Client: The target is phosphoenolpyruvate--glycerone phosphotransferase: MVGLLIVSHSRKAAEGIFELAVQMAGKDHRIVAVGGMEDGSIGTDAIRICQGIKEANDGDGVVILADLGSGILSSQVAIDLLEEDIEVVIADAPILEGAVGAAVQAAIGGTLKEVAEAAEEAKQLSKLM

The starting minibinder is: SRQRAALRAVEALLRRDPNPHLQAFYRAVRKGDLVAQRRIVALAEEMGSPHAPDLARMLRGLE

Folding the sequences together gives this model.
């Protein structure tokens, strides 16, 4: 199963997005939330993201969703720190809508590419008629 | 075609509720991926989605 890593500057935001994604993915999921700094302050922590990648990985790769641009940079640093041979894709997607879409695609056995594409398609979904 | 009819039906539901199970089903129908369609219906049923009956009906029309 493809893993999902939700990266936010806020612990509460990451955990809230996690709850919504799990609600759509069912009981058997590989979703991990990494929010804030180790001391609980606002920010992103590449070491914690790296640990999150390892936790989310089940042998089928990991898709990362981040809330802001510096979350993307920290995720790139975390990928560079990986000693393990884990395929990682950073999805260019709205973090909430992308996470719930990716969670469903992973739950139905989607490939890494399909899960990342499902996340990125959230950019095109209208919520207003 | 049956595919186009299903896509229109899912789009109508998505306009009222941009639900992730509907989004995934729309994608699976667009690709002609029956395996994914069946898995999404099963997941929607497991999670108690209000859309599960409509998705199951649309799947039966596509099989």
């Amino acid at each position: 199963m493809v893993g999902l890593l939700i990266v936010s500057h806020s612990r509460k935001a990451a955990e809230g997005i996690f709850e919504l994604a799990v609600q759509m993915a069912g009981k058997d999921h590989r979703i991990v939330a990494v929010g804030g700094m180790e001391d609980g302050s606002i920010g992103t922590d590449a070491i914690r993201i790296c640990q999150g990648i390892k936790e989310a990985n089940d042998g089928d790769g990991v898709v990362i969703l981040a809330d802001l641009g510096s979350g993307i940079l920290s995720s790139q640093v975390a990928i560079d720190l990986l000693e393990e041979d884990i395929e990682v894709v950073i999805a260019d997607a709205p973090i909430l809508e992308g996470a719930v879409g990716a969670a469903v695609q992973a739950a139905i056995g989607g490939t890494l590419k399909e899960v990342a594409e499902a996340a990125e398609e959230a950019k095109q979904l209208s919520k207003l008629m | 075609s049956r595919q186009r009819a299903a896509l229109r039906a899912v789009e109508a539901l998505l306009r009222r509720d941009p639900n992730p199970h509907l989004q995934a089903f729309y994608r699976a129908v667009r690709k002609g991926d029956l395996v994914a369609q069946r898995r999404i219906v099963a997941l929607a049923e497991e999670m108690g989605s209000p859309h599960a009956p409509d998705l199951a009906r649309m799947l039966r029309g596509l099989e």

Consultant: All structures and binding changes here are computational predictions, not measurements.

Client: What happens when the binder's Arg30 goes to Ala and Glu46 to Asn?

Consultant: Computed binding goes down. Arg30 forms a salt bridge with target Glu121, which alanine cannot do, while Glu46 only grazes target Lys27. This design has no reliable docked position, and neither swap can be blamed alone.

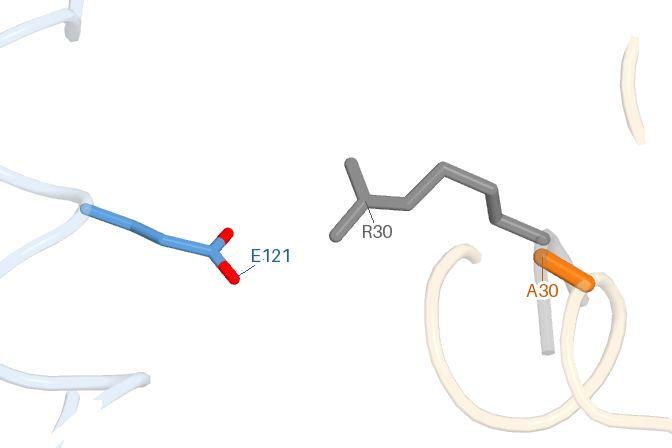
Arg30 to Ala beside target Glu121, with the old side chain gray, the new one orange and the target blue. Here and below, any dashes link polar atoms that lie close in one sampled model; the description keeps to bonds found in a majority of the models.

Client: Back on the starting sequence, what about His21 to Phe with Ala24 to Val?

Consultant: The pair is predicted to strengthen binding and becomes the parent sequence. Phe21 gives up histidine's hydrogen bond to the backbone of target Met24 but still rests against target Met24 and Val104. Where Ala24 hardly reaches the target, Val24 meets its Gly101, Val104 and Gln105. Fuller nonpolar packing may explain the gain, though the swaps are not separated here.

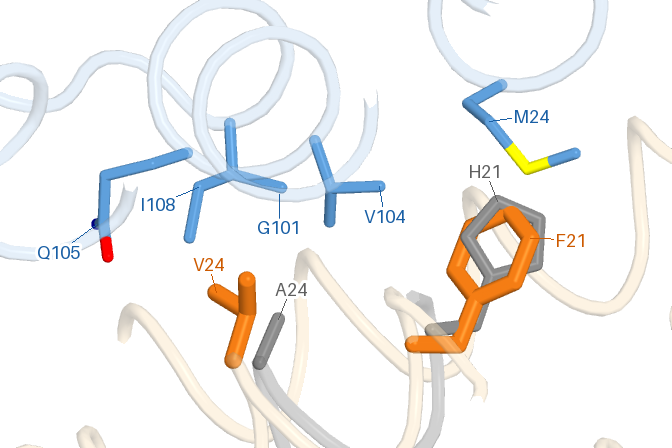
His21 to Phe and Ala24 to Val, with target Met24, Gly101, Val104 and Gln105.

Client: How does Glu46 to Tyr fare on that parent sequence?

Consultant: It is predicted to be strongly deleterious. Glu46 has no steady target partner, and the tyrosine design cannot be placed with confidence, so the contacts leave this unexplained.

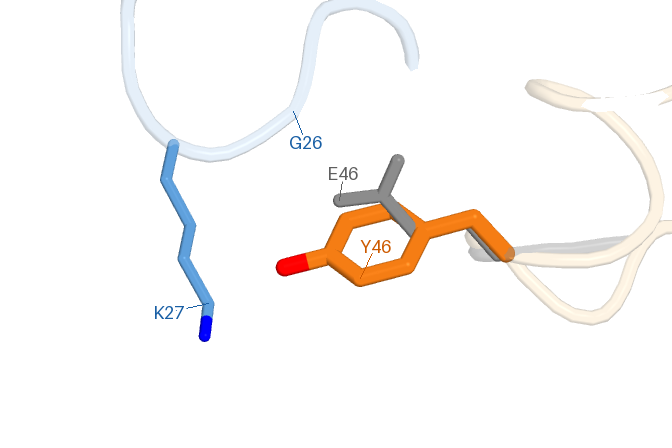
Glu46 to Tyr, overlaid on the parent sequence's pose near target Gly26 and Lys27.

Client: And Arg39 to Asp with Leu43 to Ile?

Consultant: Computed binding falls sharply, and the binder's placement becomes uncertain. Arg39 lies against target Ile108 and hydrogen-bonds to its backbone, while Leu43 touches target Val104. Aspartate is short and cannot donate that bond, and isoleucine branches closer to the backbone, so either could spoil the fit.

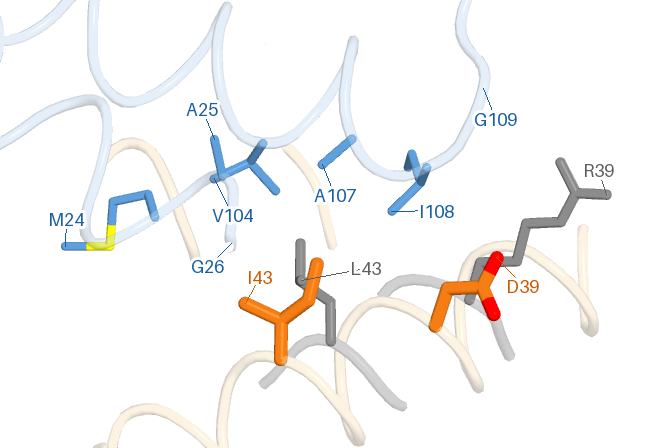
Arg39 to Asp and Leu43 to Ile, with target Ala25, Val104 and Ile108.

Client: What does Ile40 to Thr do?

Consultant: Computed binding goes up, so Thr40 joins the parent sequence. Ile40 presses against target Ile108, whereas threonine only brushes it. Binder Val24 now reaches that residue, although binder Met47 loses target Gln23. The smaller side chain may let the neighboring helix settle closer.

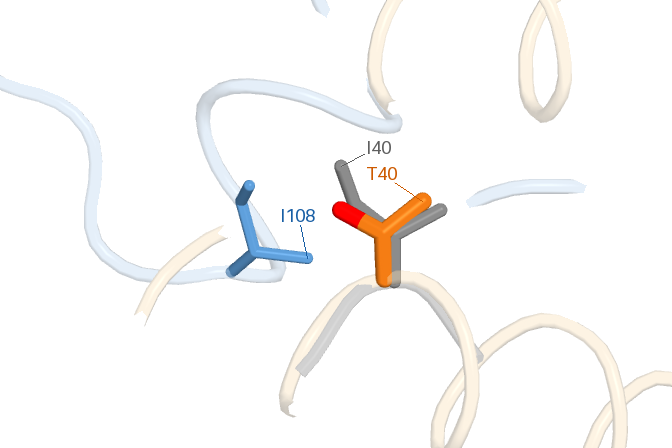
Ile40 to Thr beside target Ile108.

Client: Suppose Val24 goes to Ala and Arg27 to Lys.

Consultant: That is predicted to weaken binding greatly. Alanine only skims target Val104, Gln105 and Ile108, where valine fits closely. Arg27 hydrogen-bonds to the target's Gln105 and Glu114 backbone and forms salt bridges with its Glu117 and Glu121; lysine keeps only Glu121. Both losses plausibly contribute.

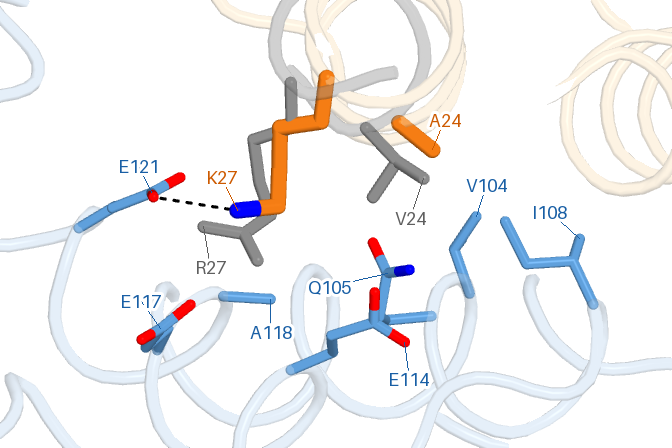
Val24 to Ala and Arg27 to Lys, with target Val104, Gln105, Ile108, Glu117 and Glu121.

Client: What about Pro18 to Trp with Ala36 to Tyr?

Consultant: This design is predicted to be deleterious. Trp18 keeps proline's contact with target Leu125 and adds target Glu97 and Val100. Ala36 scarcely meets target Ile108, while Tyr36 leans on it and hydrogen-bonds to the target's Glu114 and Gly109 backbone. These gains do not explain the result, and they show that extra contacts need not help.

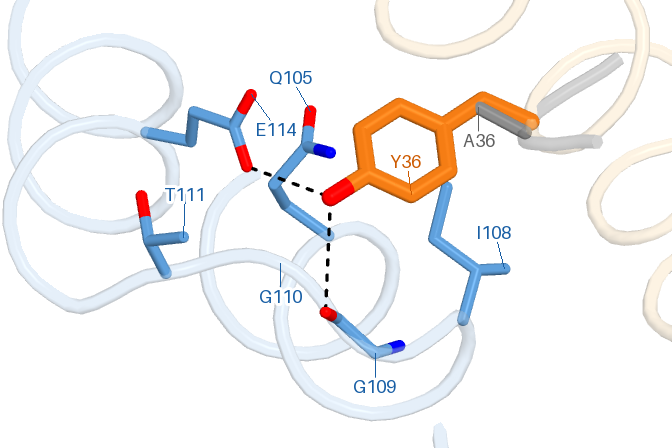
Ala36 to Tyr near target Ile108, Gly109 and Glu114.

Client: What if Phe21 goes back to His?

Consultant: Computed binding drops. Both rings sit against target Met24 and Val104, and histidine regains the bond to that methionine's backbone. However, binder Arg27 loses its bond to target Glu114 and its packing against target Glu117. In this setting, phenylalanine may suit the nonpolar patch better.

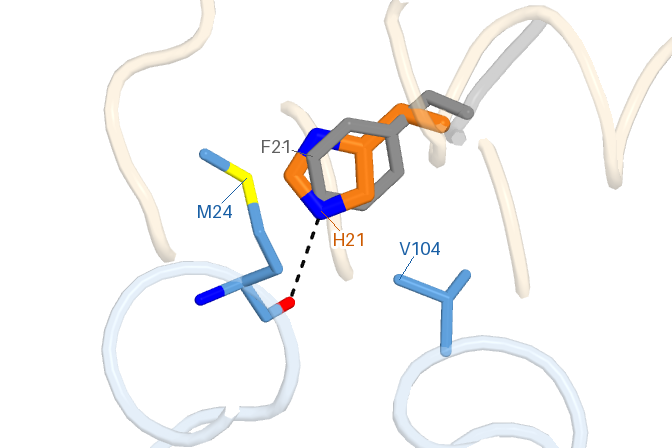
Phe21 to His, with target Met24 and Val104.

Client: And Phe21 to His together with Tyr26 to Arg?

Consultant: Together they are predicted to be beneficial, and both enter the parent sequence. His21 again bonds to the backbone of target Met24. Tyr26 has no lasting target contact, but Arg26 forms a salt bridge with target Glu121, to which binder Gln23 also gains a hydrogen bond. Since the histidine swap alone is unfavorable, the credit points to Arg26, probably through its charge.

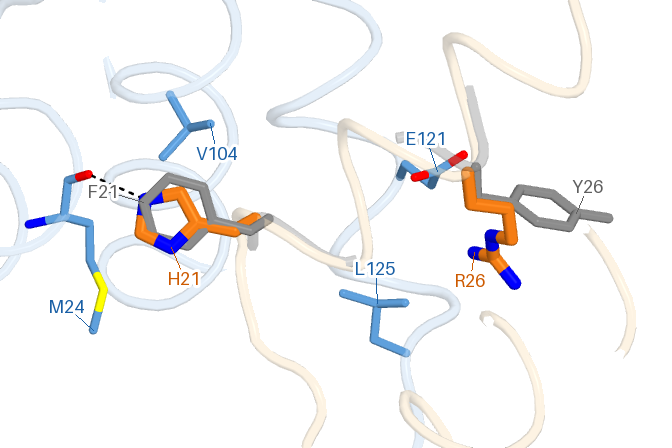
Phe21 to His and Tyr26 to Arg, with target Met24, Val104, Glu121 and Leu125.

Client: How about Arg15 to Tyr and Lys31 to Glu?

Consultant: Computed binding goes far down. Either residue at binder position 15 touches target Met129. Lys31, though, pairs with target Glu114, and glutamate turns that attraction into a meeting of like charges. Binder Arg27 also loses its hydrogen bonds. Repulsion is a likely cause, but Tyr15 may contribute.

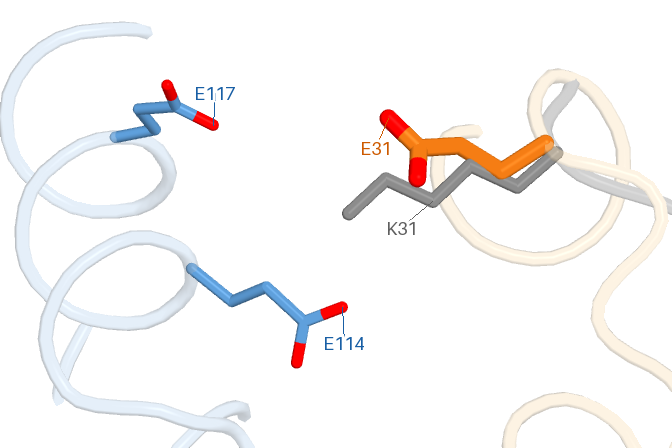
Lys31 to Glu near target Glu114 and Glu117.

Client: What comes of Pro20 to Ala with His21 to Tyr?

Consultant: They are predicted to weaken binding severely. Pro20 nestles against target Met24, Val100 and Val104, and alanine loses the methionine. Tyr21 keeps histidine's contacts, yet binder Arg26 and Arg30 both lose their salt bridges to target Glu121. Either swap might shift the helix.

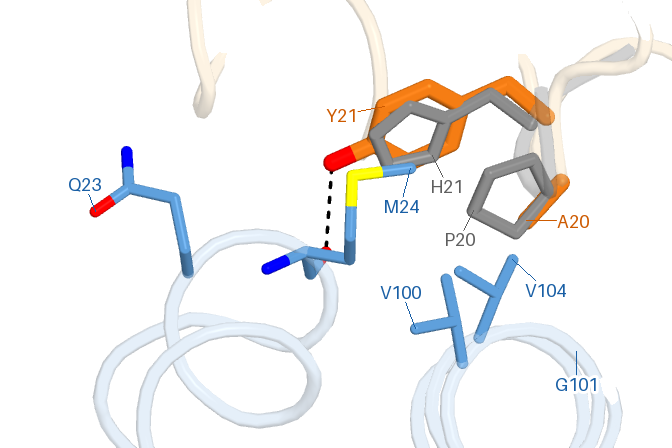
Pro20 to Ala and His21 to Tyr, with target Met24, Val100 and Val104.

Client: And the binder's Val24 to Met?

Consultant: A large fall in computed binding follows. Like valine, methionine touches target Val104, Gln105 and Ile108. But binder Pro20 loses target Val104, and binder Gln23 loses its hydrogen bonds to target Ala118 and Glu121. The longer side chain may prop the helix away from the surface.

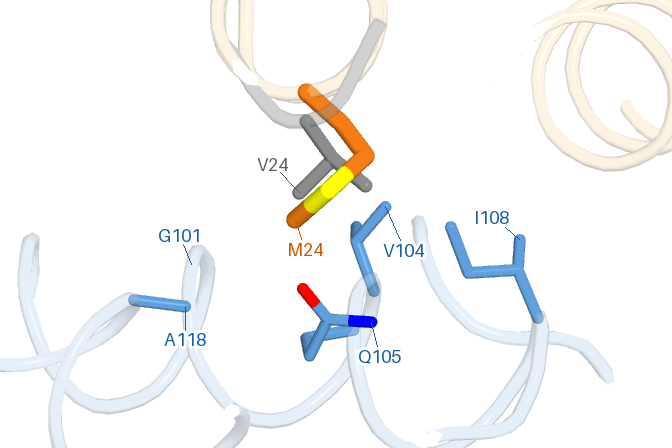
Binder Val24 to Met among target Val104, Gln105 and Ile108.

Client: What does Arg27 to Lys do by itself?

Consultant: It is predicted to weaken binding. Lysine retains the salt bridges to target Glu117 and Glu121 but lacks arginine's hydrogen bonds to target Gln105 and Glu114. Binder Gln23 and Arg26 also lose their links to target Glu121. Charge alone seems insufficient here, perhaps because arginine's broad tip can engage several partners at once.

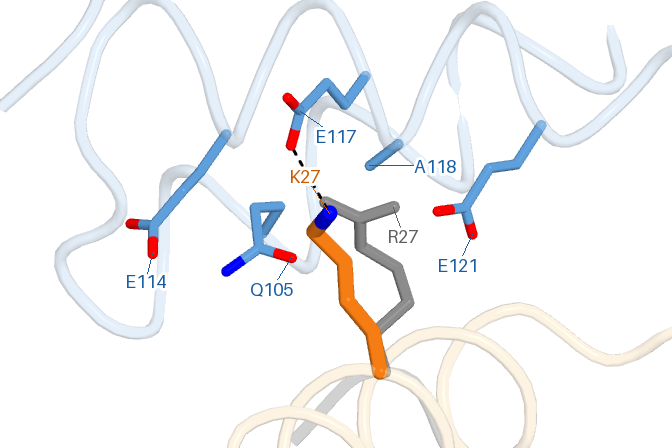
Arg27 to Lys, with target Gln105, Glu114, Glu117 and Glu121.

Client: How does Pro20 to Arg compare?

Consultant: That swap is predicted to be highly deleterious, and no dependable bound arrangement emerges. Proline sits on the nonpolar surface of target Met24, Val100 and Val104, which probably accommodates a long, charged side chain poorly.

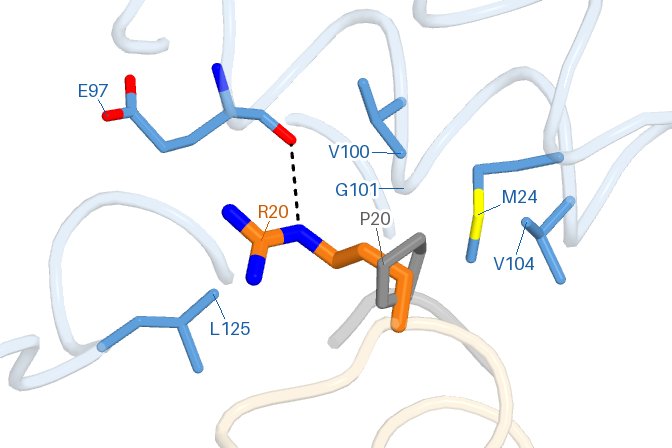
Pro20 to Arg near target Met24, Glu97, Val100 and Val104.

Client: What about Leu14 to Asn plus Leu43 to Trp?

Consultant: Computed binding drops steeply, with the docking left uncertain. Leu43 fits against target Ala25, Val104 and Ile108, where tryptophan may be too bulky. Leu14 only grazes target Ser126, though replacing it could disturb the binder's own fold.

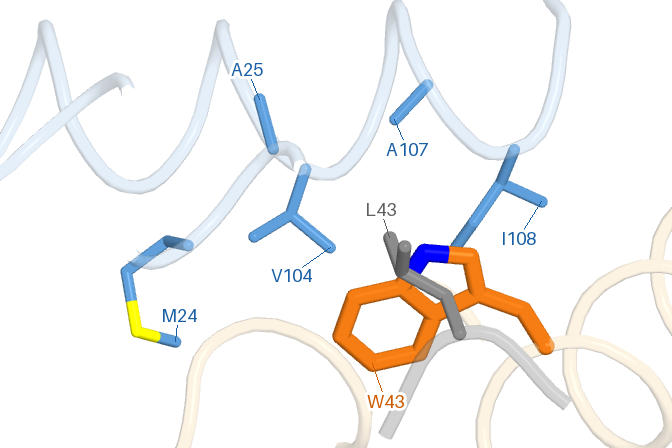
Leu43 to Trp, with target Ala25, Val104 and Ile108.

Client: And Leu14 to Ala with His21 to Asn?

Consultant: This pair is predicted to weaken binding substantially. Ala14 loses leucine's faint contact with target Ser126. Asn21 lacks histidine's backbone hydrogen bond and hardly reaches target Met24 and Val104, while binder Gln23 and Arg27 shed hydrogen bonds too. The missing ring may matter, but its effect is not isolated.

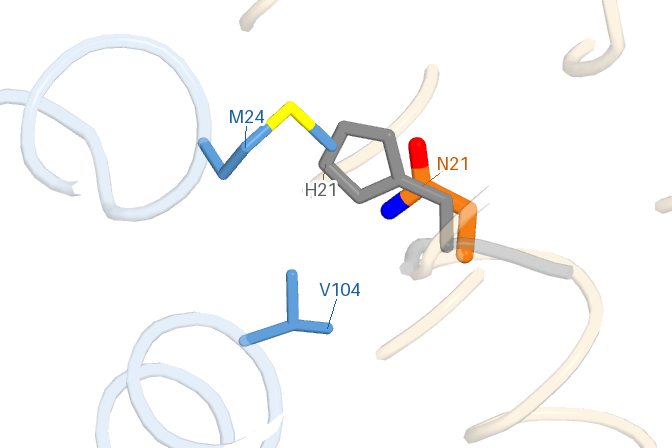
His21 to Asn beside target Met24 and Val104.

Client: What happens with Leu14 to Ser and Arg27 to His?

Consultant: Computed binding goes down a long way. Ser14 makes no steady target contact, and His27 reduces arginine's network to a hydrogen bond with target Glu121. Shorter and mostly uncharged, histidine probably serves this acidic patch poorly, although Ser14 may share the blame.

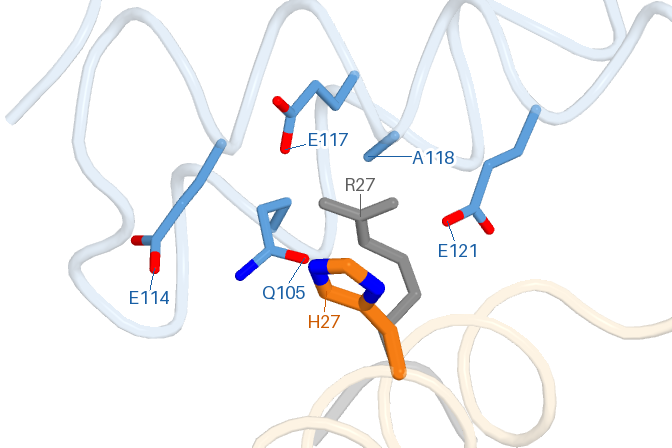
Arg27 to His, with target Gln105, Glu114, Glu117 and Glu121.

Client: Which design ranks highest overall?

Consultant: The one carrying Ala24 to Val, Tyr26 to Arg and Ile40 to Thr, with His21 restored: SRQRAALRAVEALLRRDPNPHLQVFRRAVRKGDLVAQRRTVALAEEMGSPHAPDLARMLRGLE

Its computed binding is far above the starting design's, and its interface is predicted with confidence.

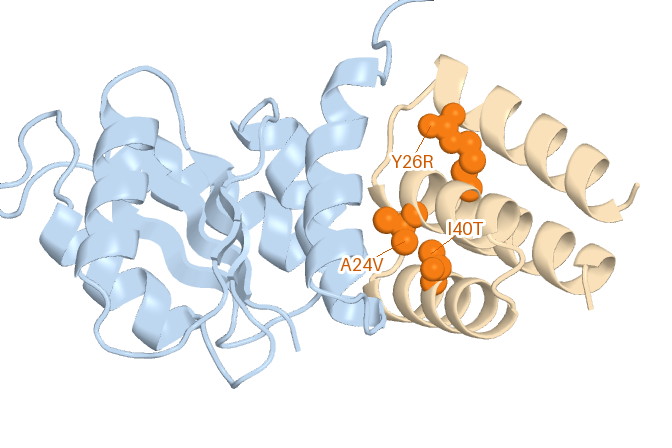
The final complex, with the target pale blue, the binder pale orange and side chains that differ from the start as orange spheres.

Client: So what does this target want from a binder?

Consultant: The predictions favor a second helix that spans two kinds of surface. Against the target's nonpolar Met24, Val100, Val104 and Ile108, they prefer compact Pro20, a ring at position 21 and medium-sized Val24, supported by Leu43 and Arg39 from the third helix. Phe21 beats histidine in direct comparison, though it is untested alongside Arg26, and Thr40 does better than isoleucine.

Against the target's acidic Glu114, Glu117 and Glu121, they favor positive side chains at binder positions 26, 27, 30 and 31, with arginine in particular at 27 and hydrogen bonds from binder Gln23.

They argue against arginine at binder position 20, methionine at 24 and tyrosine at 46. Less certainly, since the evidence comes from paired swaps, they also disfavor acids at 31 or 39, tyrosine or asparagine at 21, and replacing Leu14 or Leu43.